Side-chain changes in a minibinder against an HhH-GPD domain protein

A phenylalanine stands out at this site on the target, an HhH-GPD domain-containing protein from Actinomycetes: nonpolar side chains of the 66-residue minibinder cluster around its ring. All structures and binding outcomes here are computed, with no measurements behind them.

Target sequence: MTTDSRLPIEPITDPRTAFAFLLGVLFNQRMRADQAWPAPHRLAERIRGIAPAHVLALGPDAFAGRFGAAPAIHPFRRTMASRAYAAAELVAARYDGDARRIWAGASAEEFVRRLHEFEGVGERKALVALFVITRQLGIRLAGTAAGYSIRGCGKLAELFHPHHEPLLT

Starting binder: SLVEEFKGLSDEEMDDKFDLMYQLAQVFGISNEELKEMLAKVFAGVEDPRILERARAFRRFLESDD

Here is the predicted structure of the unmutated complex.
């Protein structure tokens, strides 16, 4: 058990860091994880904050313009700007502006279901989020994550099964 | 098998799948060196040059990440 193998994700302690985590999940497409997880930090520096309230206060046009400016936050500049803004809207509308409420008191099943409501979050992104939040960030969910350890990843269980049986079985 | 899942993928889709393996390895505390060893075993009999090229690129990434 070492921090040498940890993804570059800030501990989640407030609405800003919670939303940064959610954006990292969204950005995990056509971008390596070692770049996707830090990208919300680069965005926060660019627009001087990324809590959902901050994103929404900019408005959609100003946010999209700053998100898409060079150097790119994400290769899919327009699509990911739109998804990030929609995520801020959803967190504000359904989670009181605090993405921690997506998983607070939730089962793994509820958490995955809630994540699917965000634009661009399919099964792979939701499973990455589930494993990161529980295994790396140490957040406890109701129930068990075991049923989700390998379903969305296809045959990846063959790679990890000998080493991580509780999560693979 | 895991190898069979690669056969229908574009280069970018293969890279995304390797990246998912990297993320799971990080989350489970598996070192880059250990992951390289696991991948060598999984792809040992693979003949498809596209898959081999993408696997080598991923291995180089793991080596540079150290």
């Amino acid at each position: 058990m070492t921090t040498d193998s940890r993804l570059p994700i800030e501990p989640i302690t407030d609405p800003r860091t919670a939303f940064a985590f959610l954006l990292g999940v969204l950005f995990n497409q056509r971008m390596r994880a070692d770049q996707a997880w830090p990208a919300p930090h680069r965005l926060a520096e660019r627009i001087r904050g990324i809590a959902p309230a901050h994103v929404l206060a900019l408005g959609p046009d100003a946010f999209a313009g700053r998100f898409g400016a060079a150097p790119a936050i994400h290769p899919f500049r327009r699509t990911m700007a739109s998804r990030a803004y929609a995520a801020a809207e959803l967190v504000a509308a359904r989670y009181d502006g605090d993405a921690r409420r997506i998983w607070a008191g939730a089962s793994a099943e509820e958490f995955v279901r809630r994540l699917h409501e965000f634009e661009g979050v399919g099964e792979r992104k939701a499973l990455v989020a589930l494993f990161v939040i529980t295994r790396q960030l140490g957040i406890r969910l109701a129930g068990t994550a075991a049923g989700y350890s390998i379903r969305g990843c296809g045959k990846l269980a063959e790679l990890f099964h000998p080493h991580h049986e509780p999560l693979l079985t | 098998s895991l190898v069979e899942e690669f056969k229908g993928l574009s280069d970018e889709e293969m890279d995304d799948k390797f990246d998912l393996m990297y993320q799971l390895a990080q989350v489970f505390g598996i070192s880059n060196e250990e992951l390289k060893e696991m991948l060598a075993k999984v792809f040992a009999g693979v003949e498809d040059p596209r898959i081999l090229e993408r696997a080598r690129a991923f291995r180089r990434f793991l080596e540079s990440d150290d």

That residue is the target's F160. Binder helix 2 supplies most of the interface, running from the target's polar N28 to D34 stretch to the greasy surface around F131 and F160. Each round starts from the best design so far.

Round 1 tries Y22D, Q23A and V27T, and the predicted verdict is severely detrimental. In the starting binder, Y22 touches target A33, Q23 hydrogen bonds to target N28 and W37, and V27 rests against target F131, V132 and R135. The variant cannot be placed reliably. Lost hydrogen bonds and reduced nonpolar surface could both contribute.

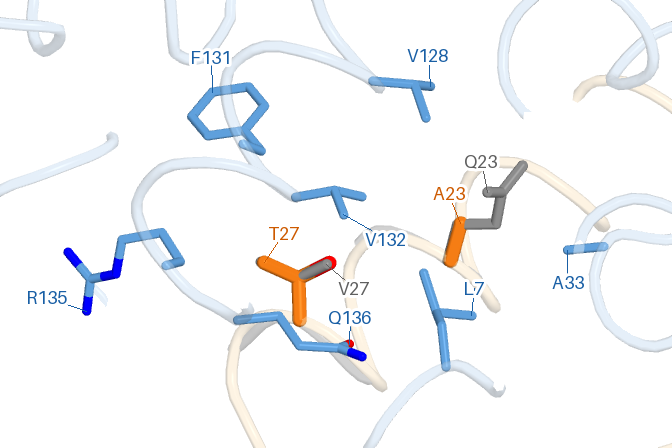
V27T and Q23A laid onto the earlier pose near target A33, F131 and V132, with old side chains gray, new ones orange and target residues blue. Here and below, any dashes link polar atoms that lie close in one sampled model; the text goes by what most predictions agree on, which may be fewer bonds.

Round 2 combines L2Y, F28W and I30L, and modelled binding is preserved. Binder Y2 adds target L159, W28 keeps target F131 and R135 while leaving F160, and L30 stays against target F160. These nonpolar replacements seem tolerated, but none is kept.

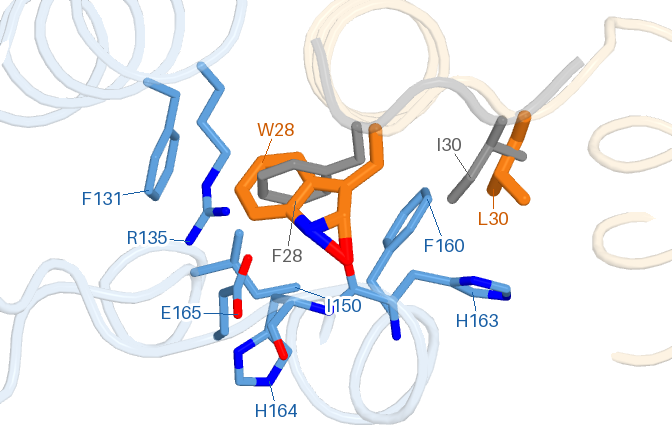
F28W and I30L near target F131, R135 and F160.

In round 3, with E5D, D16W and D19M, the predicted hold on the target is far weaker than in the best design so far. The original acids hydrogen bond to the target backbone at K155 and A33 and form a salt bridge with target R30. No dependable pose emerges, and the blame cannot be divided among the changes.

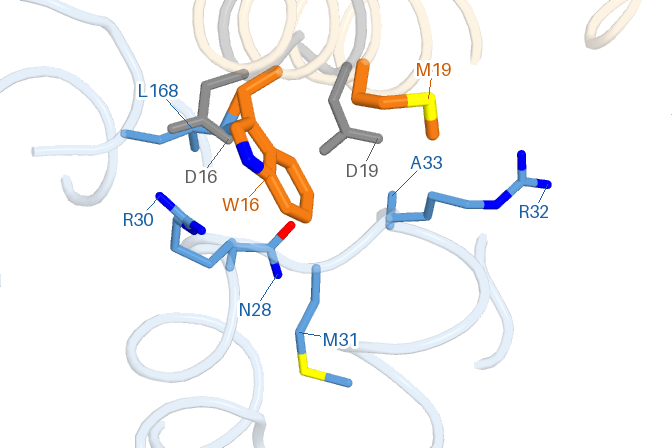
D16W and D19M near target R30, R32 and A33.

Round 4's K17E is predicted to make the binder stickier. The lysine on helix 2 sits near target R124, positive against positive, whereas glutamate forms a salt bridge with it. Turning repulsion into attraction probably explains the gain, even though binder D16 loses its salt bridge to target R30. K17E is carried forward.

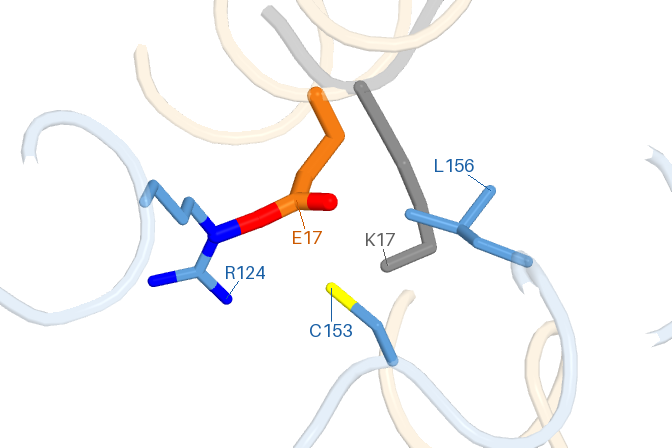
K17E beside target R124.

Round 5 tests F28G, and the computed verdict is detrimental. At the end of helix 2, the ring lies against target F131, R135 and F160, while glycine only grazes R135. That likely leaves a nonpolar patch uncovered, so the binder keeps F28.

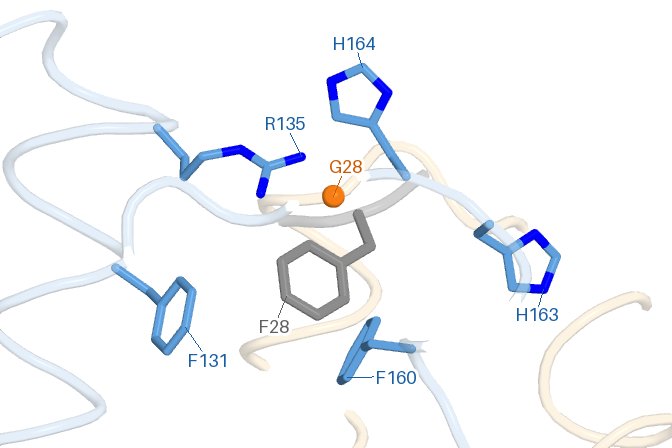
F28G near target F131, R135 and F160.

Round 6 makes the D19N mutant, and predicted binding is greatly enhanced. The aspartate on helix 2 already hydrogen bonds to the backbone of target A33. Asparagine keeps that bond and adds others to target N28 and the M31 backbone. An amide can donate hydrogen bonds as well as accept them, which plausibly suits this loop better. D19N stays in.

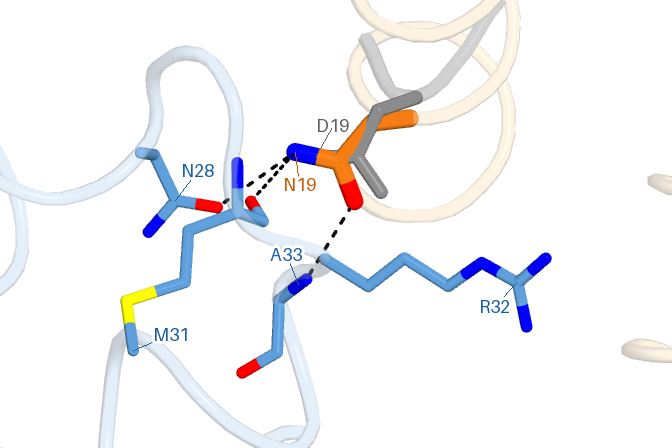
D19N among target N28, M31, R32 and A33.

In round 7's D66Q variant, modelled binding is about as strong as in the best design so far. Neither side chain at the binder's last position makes lasting contact with the target, and the change is dropped.

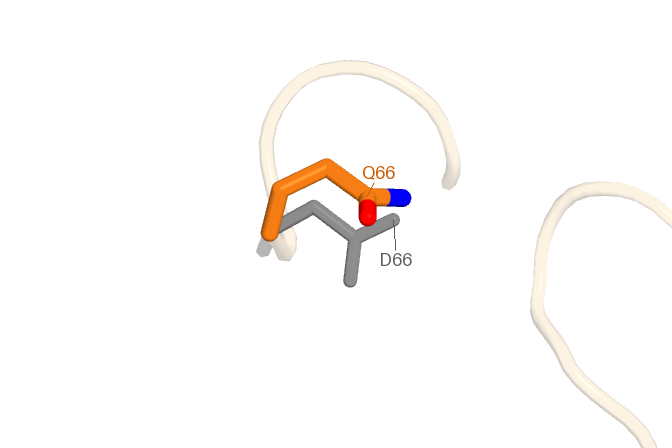
D66Q, with no target residue close enough to draw.

Round 8's L2F leaves the binder's predicted stickiness much the same. Leucine on helix 1 touches target K155, and phenylalanine also reaches L156. The extra contact brings no evident benefit, so binder L2 remains.

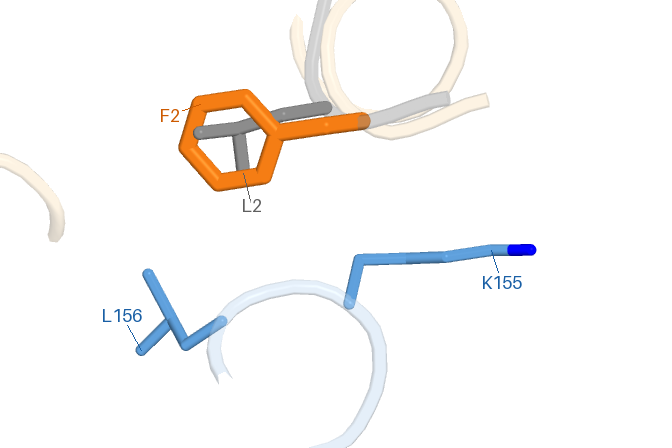
L2F beside target K155 and L156.

Round 9 tries F61P, which is computed to be severely detrimental. The ring on helix 4 lies against target R32 and D34, whereas proline scarcely reaches R32. Proline also lacks the backbone NH that a helix uses, and the loss of distant contacts, such as binder E5 with target R124, suggests a wider disturbance. It is discarded.

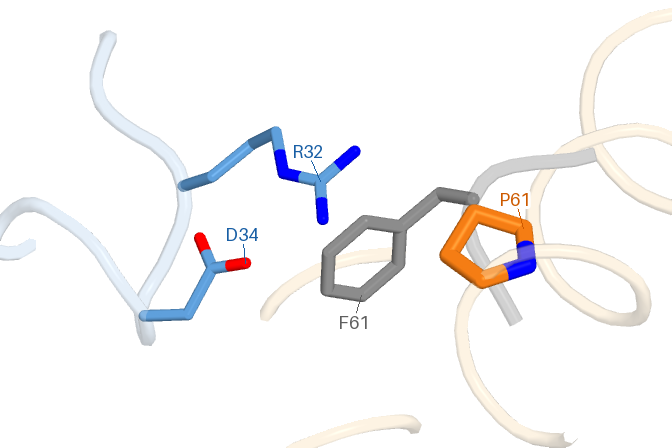
F61P beside target R32 and D34.

Round 10 brings I30V, M38R and F61Y, and predicted binding is preserved. Binder V30 keeps target F160 but loses H163. On helix 3, R38 gives up methionine's contacts with target F160 and H163 and hydrogen bonds to the L159 backbone. Binder Y61 retains only target R32. Gains and losses may cancel, and nothing is adopted.

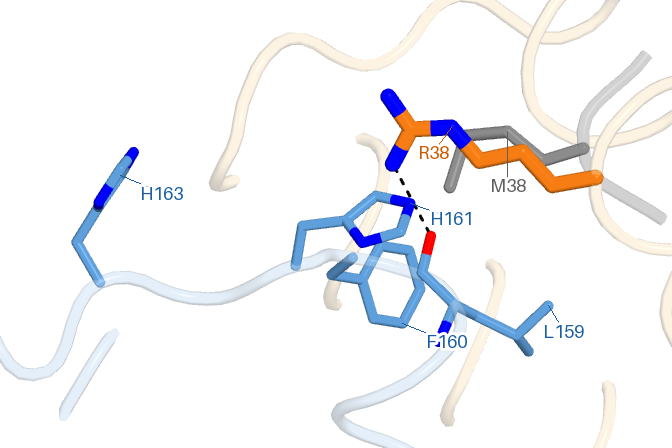
M38R near target L159, F160 and H163.

In round 11, with Q23I, the modelled interaction is weaker than in the best design so far. In the middle of helix 2, isoleucine still touches target A33 and V128 but cannot make glutamine's hydrogen bonds to N28 and W37. Binder N19 also loses its bond to target M31. The spot apparently needs a polar tip, so Q23 stays.

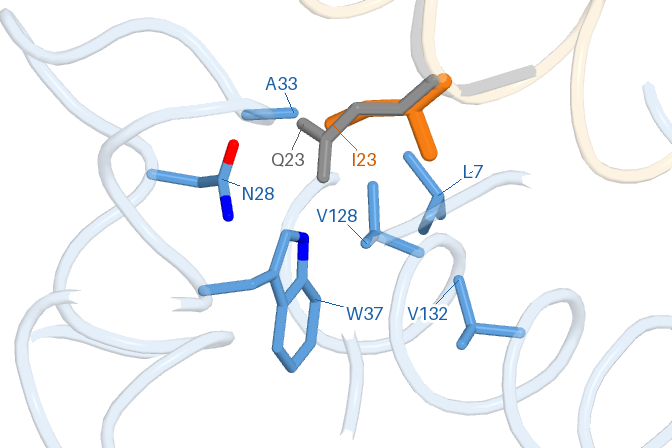
Q23I among target N28, A33, W37 and V128.

Round 12's N19M, V27W and F28R are predicted to make the binder far less sticky, and no trustworthy pose is found. Methionine cannot reproduce the amide's hydrogen bonds, tryptophan may crowd valine's place against target F131 and V132, and arginine brings positive charge toward target R135. Any of these could be responsible, and all are dropped.

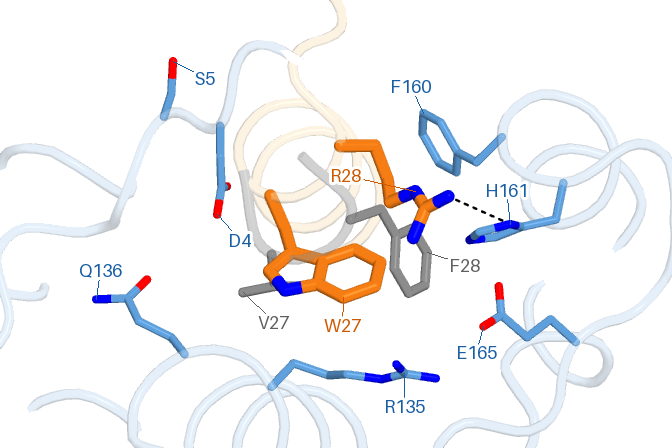
V27W and F28R near target R135, Q136 and F160.

Round 13 tests L20V, M21I and F61W, and the predicted verdict is beneficial. On helix 2, V20 keeps target R124 and V128 but lets go of L156, while I21 adds target F160 to the L156 and L159 that methionine touches. Binder W61 covers target R32 and D34 as phenylalanine does, and binder D16 regains its salt bridge with target R30. A better overall fit seems likely, though no single change can take the credit. All three are carried forward.

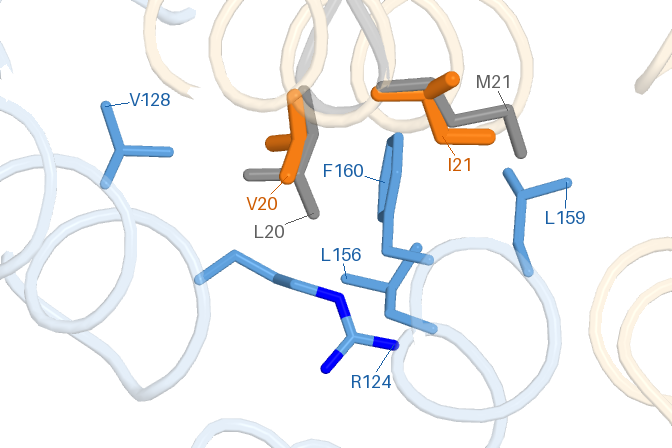
M21I and L20V near target V128, L156, L159 and F160.

Round 14 makes the I30Q mutant, and computed binding holds steady. In the loop after helix 2, glutamine keeps isoleucine's contact with target F160 and hydrogen bonds to the backbone of L159 and H161. Binder I21 and M38 lose touch with target F160, however, which may offset the new bonds. I30 is retained.

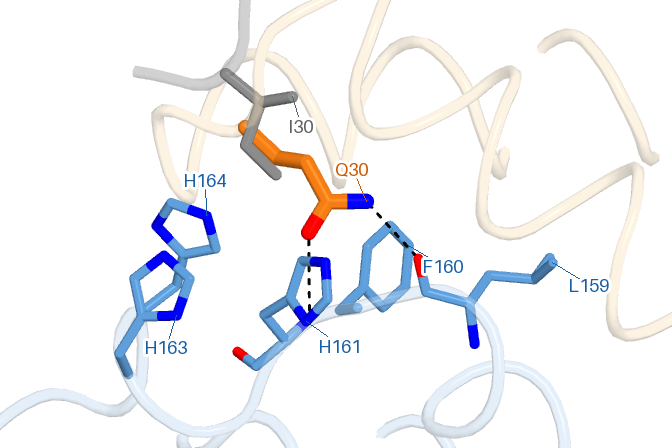
I30Q near target L159, F160 and H161.

In round 15, with E12R, F58L and W61Y, predicted binding is weaker than in the best design so far. Binder R12 puts a like charge beside target R30, whose salt bridge with binder D16 disappears. On helix 4, L58 loses a marginal contact with target R32, and Y61 trades tryptophan's packing for a hydrogen bond to target D34. Repulsion and lost packing are both plausible causes, and the set is rejected.

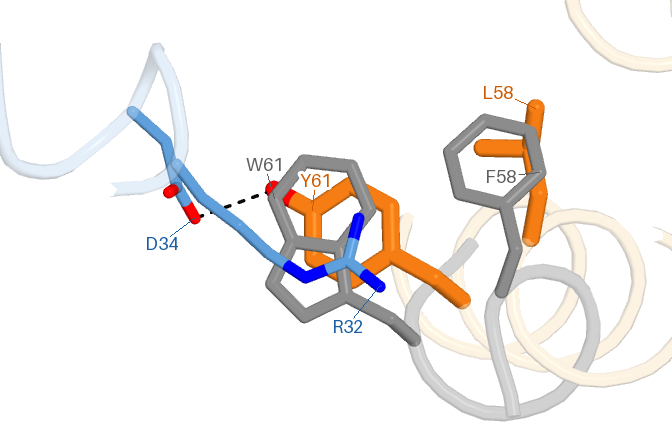
W61Y and F58L near target R32 and D34.

Round 16's E12D is predicted to leave the binder no more or less sticky. Early in helix 2, aspartate keeps glutamate's contact with target R30 and adds a salt bridge, while binder I21 slips off target F160. Surface salt bridges often add little, which may apply here. The change is not kept.

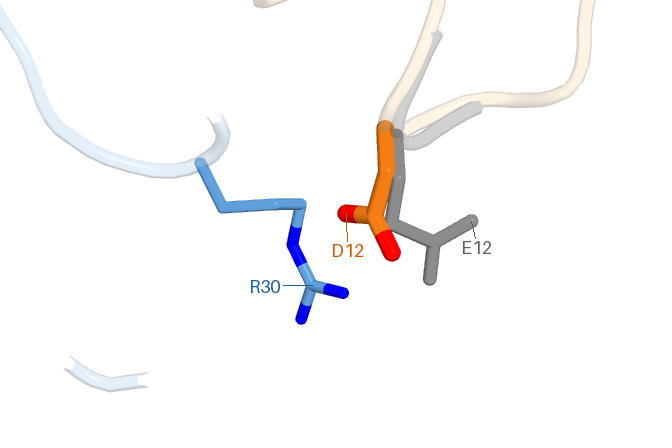
E12D beside target R30.

The best design overall comes from round 13. It carries K17E, D19N, L20V, M21I and F61W, and is predicted to bind far better than the start.

Final binder: SLVEEFKGLSDEEMDDEFNVIYQLAQVFGISNEELKEMLAKVFAGVEDPRILERARAFRRWLESDD

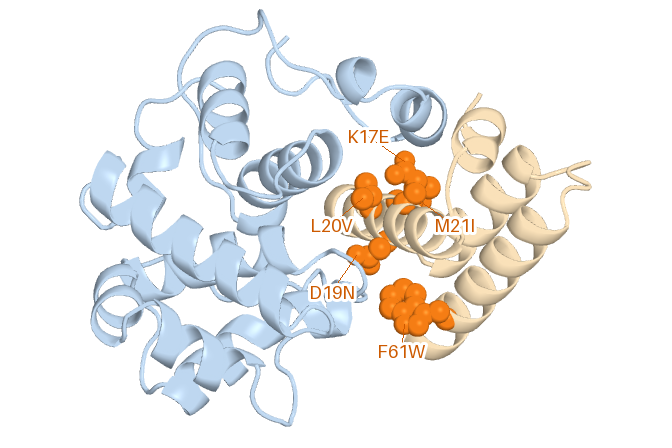
The final complex, with the target pale blue, the binder pale orange and side chains that differ from the start as orange spheres.

The predictions favor a binder whose helix 2 matches the target's chemistry along its length. That means an acid at binder position 17 facing target R124, asparagine at 19 for target N28 and the nearby backbone, and glutamine at 23 for target N28 and W37. Nonpolar side chains at binder positions 20, 21, 24 and 27, with an aromatic ring at 28, cover the target's V128, F131 and F160 surface. A ring at binder position 61, tryptophan in the best design, suits target R32 and D34. Binder positions 2, 30 and 66 appear more forgiving.

The predictions argue against proline at binder position 61, glycine at 28 and a nonpolar replacement at 23. Less certainly, since those changes come in groups, they also discourage methionine at 19 and positive charges facing target R30 or R135.